User: The target is an addiction module toxin of the RelE/StbE family, from Balneolales.

Target sequence: MRIVWSPTSQRKINEIVDYISKDNVNAALALVEEFEKRVQHLKKHPRSGQMVPALNDEMVRQLVVQSNYLIIYEINKDHIDILTIRHARQDKEESEIKPE

Starting nanobody: AVQLQASGGGFVQPGGSLRLSCAASGFTDHSYQMGWFRQAPGKEREFVSYIYTFLDLIYYADSVKGRFTISRDNSKNTVYLQMNSLRAEDTATYYCAKSRRGDDYDNPADYPYWGQGTQVTVSS

Predicted structure:
């Protein structure tokens, strides 16, 4: 099962990296390594994330990274789509993964 | 085992250009981190450039910004360093190195794997 990083998820990672890199480039790189590692784990364990509370869909799930970030993903037949990345405290009230 | 092969060095006049290649093998990871370092005689090895192939996150030493460009081949584990507007102070042996973890992206002590160097000489 392959991983597909959406344009939205790529933009969100770049924004996070740019923000953290102003103070600590190595911390930004370590966070991105953690994002990649957690997502690669989904190849063997696609249901390991929890269902997104605001969505009634078993196929749309989230992973918490470093207690601060949520990786929102969707399980498809032959691949996993990484839909977006959100800050855990800030983004619970936003619905960026809903139809825009 | 991880193996790295740097190539593409040579003799060039000031203002000239060279392109270095680093072919990497011995790992199966989908993405990887690579650095270019250089060492002039009697000096410590110094950071030149870094790439993390996941989303092509790239950093340069201040002394080479705007003149050097790091890139990679999307279909294989090969990283390139395009060196433009070369100066006498760029004369050094250039090394590629691979990291498993990016603790300090610009510190040679944090890179466990090194290729053989390739000589770059900039002289009139």
């Amino acid at each position: 099962m392959r991983i597909v990083w959406s344009p939205t998820s790529q933009r969100k990672i770049n924004e996070i990296v740019d923000y953290i890199s102003k103070d600590n480039v190595n911390a930004a790189l370590a966070l991105v390594e953690e994002f990649e590692k957690r997502v690669q784990h989904l190849k063997k364990h696609p249901r390991s994330g929890q269902m997104v509370p605001a969505l009634n869909d078993e196929m749309v799930r989230q992973l918490v990274v470093q207690s601060n970030y949520l990786i929102i993903y969707e399980i498809n037949k032959d691949h996993i789509d990484i839909l977006t990345i959100r800050h855990a405290r800030q983004d619970k009230e936003e619905s960026e993964i809903k139809p825009e | 085992a991880v193996q790295l092969q740097a190539s593409g060095g040579g003799f060039v006049q000031p203002g000239g250009s060279l392109r270095l290649s680093c072919a990497a093998s011995g790992f199966t990871d989908h993405s990887y981190q690579m650095g270019w370092f250089r060492q002039a005689p009697g000096k410590e090895r110094e950071f030149v450039s870094y790439i993390y192939t996941f989303l092509d996150l790239i950093y340069y030493a201040d002394s080479v910004k705007g003149r050097f460009t790091i890139s990679r081949d999307n279909s294989k584990n090969t990283v390139y360093l395009q060196m433009n507007s070369l100066r006498a102070e760029d004369t050094a042996t250039y090394y590629c190195a691979k990291s498993r973890r990016g603790d300090d992206y610009d510190n040679p002590a944090d890179y466990p794997y090194w290729g053989q160097g390739t000589q770059v000489t900039v002289s009139s």

All structures and outcomes here are predicted rather than measured, and may not reflect real binding.

Does the binder edit R101N compromise recognition of the target?

Expert: Yes, predicted recognition is compromised. Binder R101, in CDR3, only grazes target E33, and the variant cannot be placed reliably. Losing a positive charge near that glutamate may be the cost.

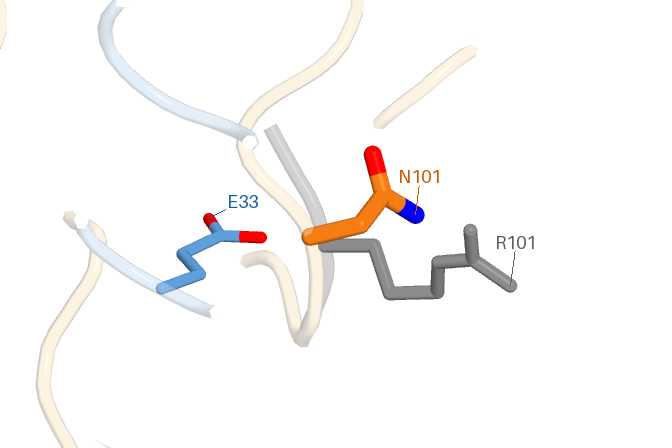
R101N overlaid on the parent pose near target E33, with the old side chain gray, the new one orange and target residues blue. Only one of the repeated predictions is pictured each time, with dashes for its possible hydrogen bonds; only those that persist from model to model count as bonds in the text.

User: Can you tell me whether L55S damages the interface?

Expert: Yes, binding is expected to suffer badly. Binder L55 in CDR2 rests against target I13, and with serine no dependable pose emerges. A small polar group probably cannot replace that hydrophobic contact.

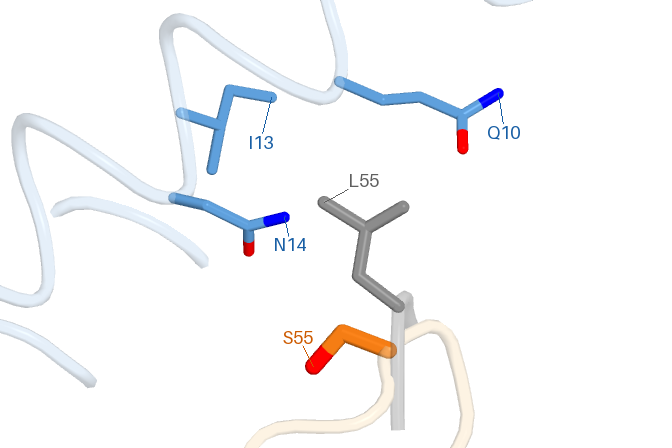
L55S overlaid on the parent pose, with target Q10, I13 and N14.

User: Is Y52N/R101L deleterious to binding?

Expert: Yes, it is predicted to be highly deleterious. Binder Y52 lies against target V32 and E33 and hydrogen-bonds to E36, while binder R101 only brushes the target. The variant's placement is uncertain, and neither edit can be blamed alone.

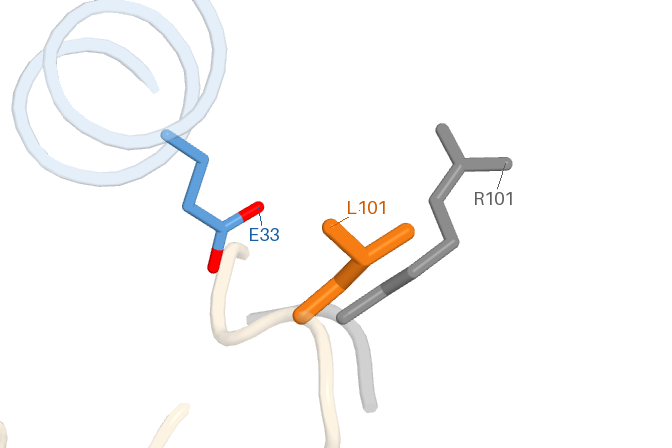
R101L overlaid on the parent pose, with target E33.

User: Tell me if D103G compromises binding.

Expert: It doesn't; it strengthens predicted binding and joins the parent sequence. Binder position 103 just skims target N26 before and after, so its contacts do not explain the gain. Glycine might let CDR3 bend more comfortably.

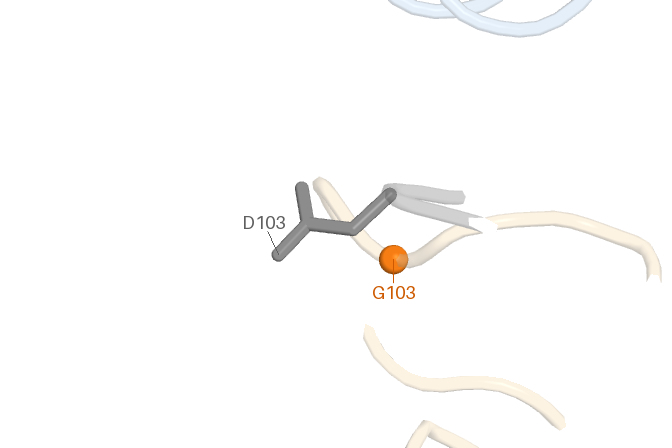
D103G, with no target residue close enough to draw.

User: Does S31Q/Y105N compromise recognition?

Expert: Yes, modelled recognition is severely compromised. Binder S31 hydrogen-bonds to target E36, and binder Y105 covers target V25, N26 and L29. The variant has no trustworthy pose; a longer side chain at 31, the missing ring, or both could be responsible.

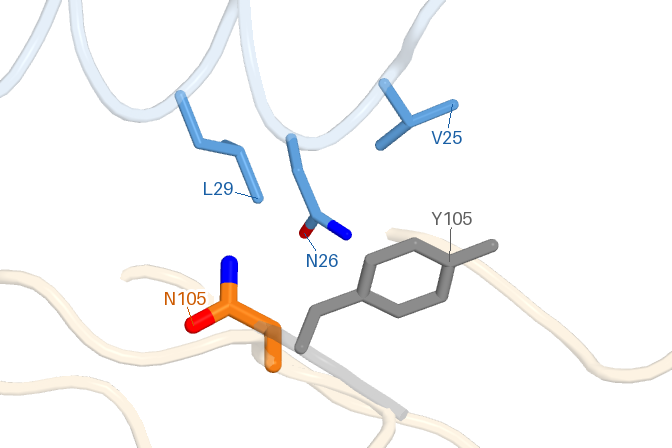
Y105N overlaid on the parent pose, with target V25, N26 and L29.

User: Would Y52R damage the interface?

Expert: Yes, predicted binding suffers greatly. Arginine might seem suited to target E33 and E36, yet no reliable arrangement results. This single edit suggests that charge cannot replace the tyrosine's combination of flat packing surface and hydrogen bond.

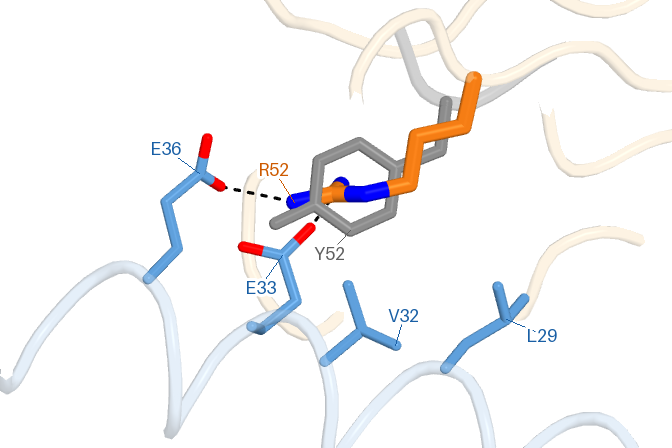
Y52R, with target L29, V32, E33 and E36.

User: Is D104S deleterious to binding?

Expert: No, it is predicted to be about neutral, and the parent sequence keeps D104. Serine gives up some packing against target N26 but still hydrogen-bonds to it, so the negative charge appears dispensable.

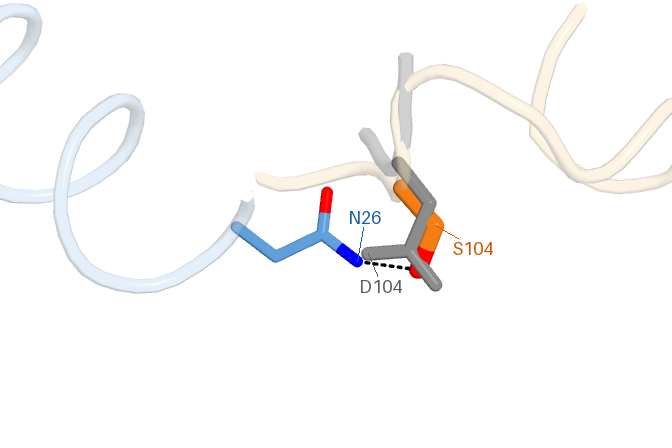
D104S, with target N26.

User: Tell me if S31N/Y52L compromises binding.

Expert: Yes, computed binding is heavily compromised. Both original binder residues hydrogen-bond to target E36, and the variant cannot be positioned with confidence. Leucine's side chain cannot make that bond, though the asparagine may also contribute to the loss.

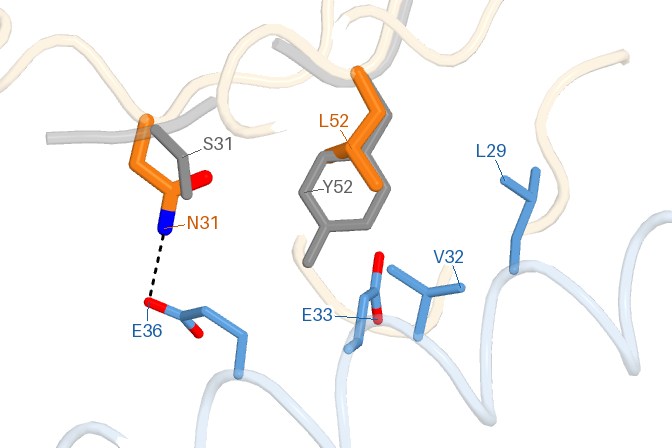
S31N/Y52L, with target L29, V32, E33 and E36.

User: Does S31K/Q33Y compromise recognition?

Expert: Yes, predicted recognition falls sharply. In CDR1, binder S31 and Q33 hydrogen-bond to target E36 and E33, respectively. The larger replacements may crowd these glutamates, but without a credible pose that remains a guess.

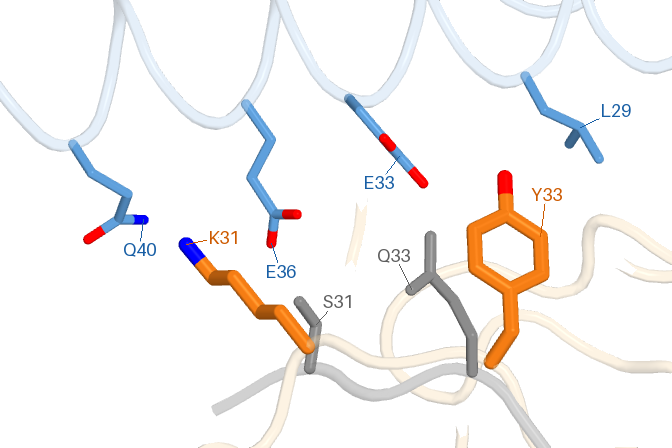
S31K/Q33Y overlaid on the parent pose, with target L29, E33, E36 and Q40.

User: Can you tell me whether R101N/Y105V damages the interface?

Expert: Yes, binding is expected to suffer. In the current parent sequence, binder R101 forms a salt bridge with target E36, whereas asparagine merely brushes target E33. Binder V105 retains packing against target V25 and the backbone hydrogen bond to N26, but no longer covers N26 or L29. Either loss could matter.

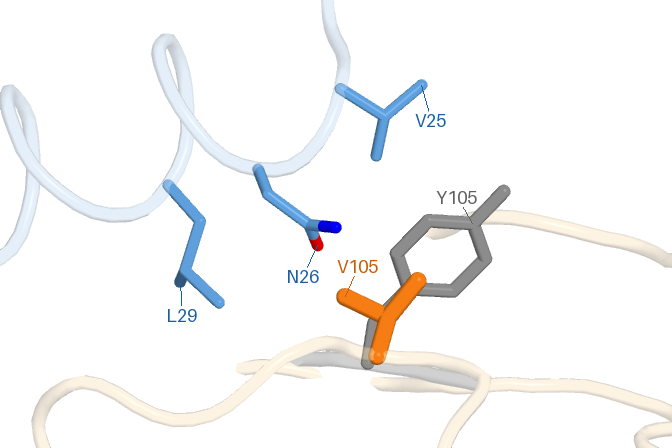
Y105V, with target V25, N26 and L29.

User: Is L57V/R101S deleterious to binding?

Expert: No, it is roughly neutral in the prediction, so the parent sequence stands. Binder V57 preserves leucine's hydrophobic contacts with target L29 and V32. Binder S101 trades the salt bridge for a hydrogen bond to target E33, and binder Y59 gains packing against target S21, which may compensate.

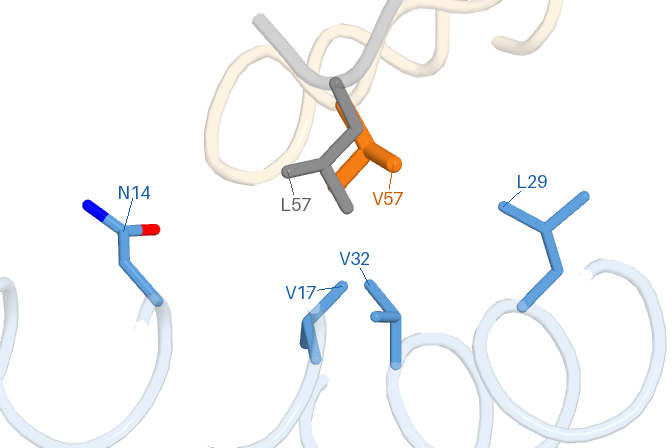
L57V, with target N14, V17, L29 and V32.

User: Tell me if H30D/R101N compromises binding.

Expert: It doesn't; modelled binding strengthens, and both edits enter the parent sequence. Binder H30 hardly reaches target K43, but aspartate forms a salt bridge with it. Binder N101 gives up the bridge to target E36, while binder F54 gains contact with target I13. Since R101N alone hurts the starting design, the new charge pair plausibly drives the gain, although H30D is not isolated here.

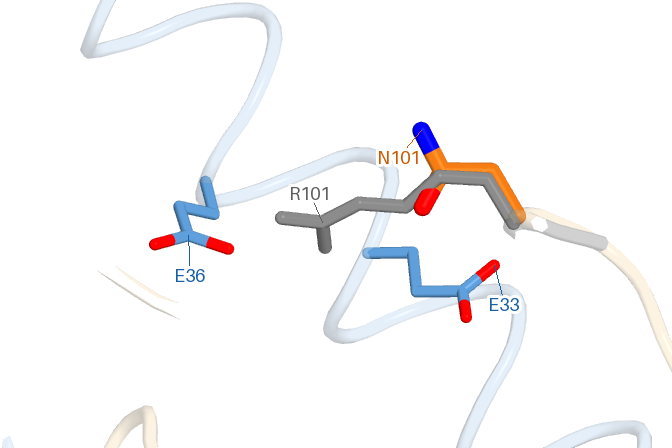
R101N, with target E33 and E36.

User: Does S31Y/N101Y compromise recognition?

Expert: Yes, predicted recognition is compromised. Binder Y31 leans on target E36 without serine's hydrogen bond, while binder Y101 lies against target E33 and E36 and bonds to the latter. Binder D30 and Y52 gain contacts too, but binder F54, L55 and Y59 lose packing against target I13, Q10 and L29, respectively. The added rings may be accommodated at CDR2's expense.

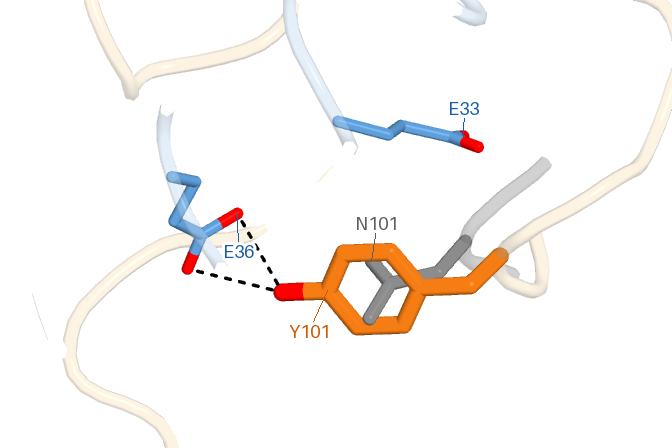
N101Y, with target E33 and E36.

User: Would Y105A damage the interface?

Expert: Yes, binding is predicted to suffer severely. Alanine keeps the backbone hydrogen bond to target N26 but loses the ring's packing across target V25, N26 and L29. Binder D104 also loses its bond to target N26, suggesting that the ring both covers this patch and steadies its neighbour.

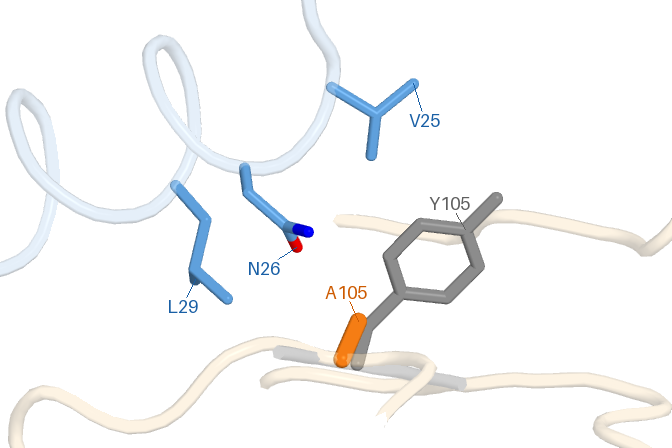
Y105A, with target V25, N26 and L29.

User: Is L57W deleterious to binding?

Expert: Yes, it is modelled as deleterious. Tryptophan keeps leucine's contacts with target L29 and V32 and adds V17 and V25, while binder Y52 and F54 also pick up contacts. However, binder Y59 loses its hydrogen bond to target S21 and its packing against L29, and binder F54 leaves target I13. The bulky ring probably displaces its neighbours.

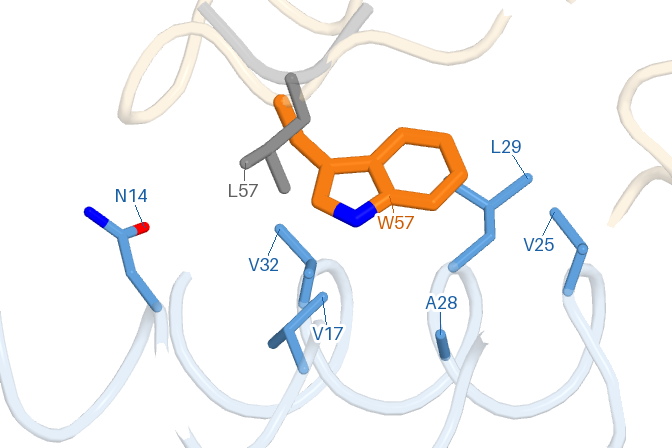
L57W, with target N14, V17, V25, A28, L29 and V32.

User: Tell me if Y52R/F54L compromises binding.

Expert: Yes, expected binding drops steeply. Binder F54 spans target W5, I13, V32 and E36, beside binder Y52, and removing both rings leaves no convincing pose. Y52R is already very harmful alone, so the effect of F54L is unclear.

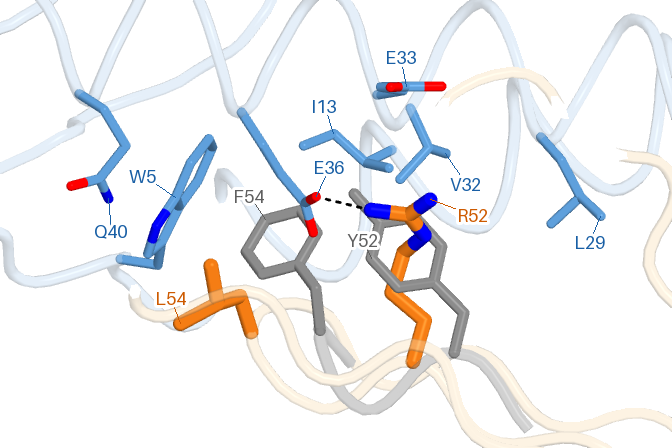
Y52R/F54L, with target W5, I13, L29, V32, E33, E36 and Q40.

User: Does S99K compromise recognition?

Expert: No, predicted recognition improves, and the edit joins the parent sequence. Binder S99 has no consistent target contact, whereas the longer, positive lysine forms a salt bridge with target E33. Binder N101 also settles against that glutamate. These gains apparently outweigh the lost hydrogen bond between binder Y59 and target S21.

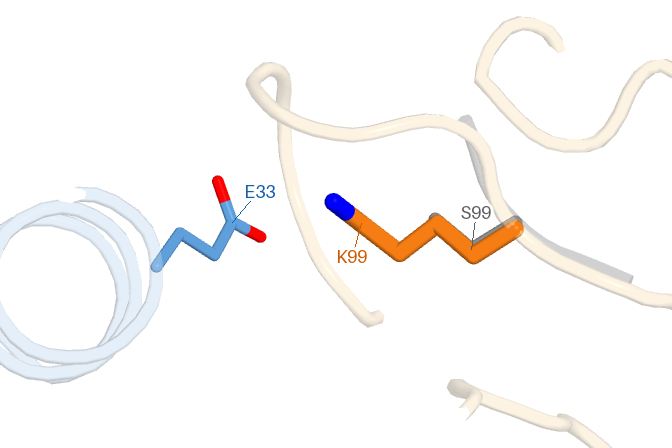
S99K, with target E33.

User: Which design ranks highest overall?

Expert: The one carrying H30D/S99K/R101N/D103G, which ranks far above the start and has a confidently predicted interface.

Its sequence is: AVQLQASGGGFVQPGGSLRLSCAASGFTDDSYQMGWFRQAPGKEREFVSYIYTFLDLIYYADSVKGRFTISRDNSKNTVYLQMNSLRAEDTATYYCAKKRNGGDYDNPADYPYWGQGTQVTVSS

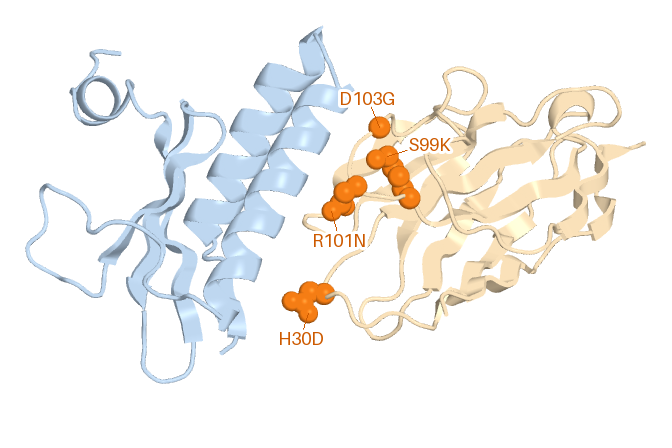
The whole final complex, with the target pale blue, the binder pale orange and side chains that differ from the start as orange spheres.

User: What does this target want from a binder?

Expert: The predictions favor covering the target's hydrophobic helical surface at I13, V25, L29 and V32. Binder Y52, Y105 and L55 have the clearest support from single edits, pointing to aromatic rings at the first two and a hydrophobic side chain at the third. Binder Y50, F54 and Y59 extend that packing, with a modest aliphatic residue at 57.

Around this patch, they favor complementary charges: binder D30 opposite target K43, and binder K99 opposite target E33. Binder S31, Q33 and the G102 backbone supply hydrogen bonds to the target's glutamates. Glycine suits binder position 103, and either aspartate or serine at 104 serves target N26.

They disfavor shrinking binder L55 or Y105 to a small residue, exchanging Y52 for a charge, or putting tryptophan at 57. Enlarging binder S31 also looks risky, though that evidence comes only from paired edits. Extra contacts offer no assured gain when they disturb existing packing.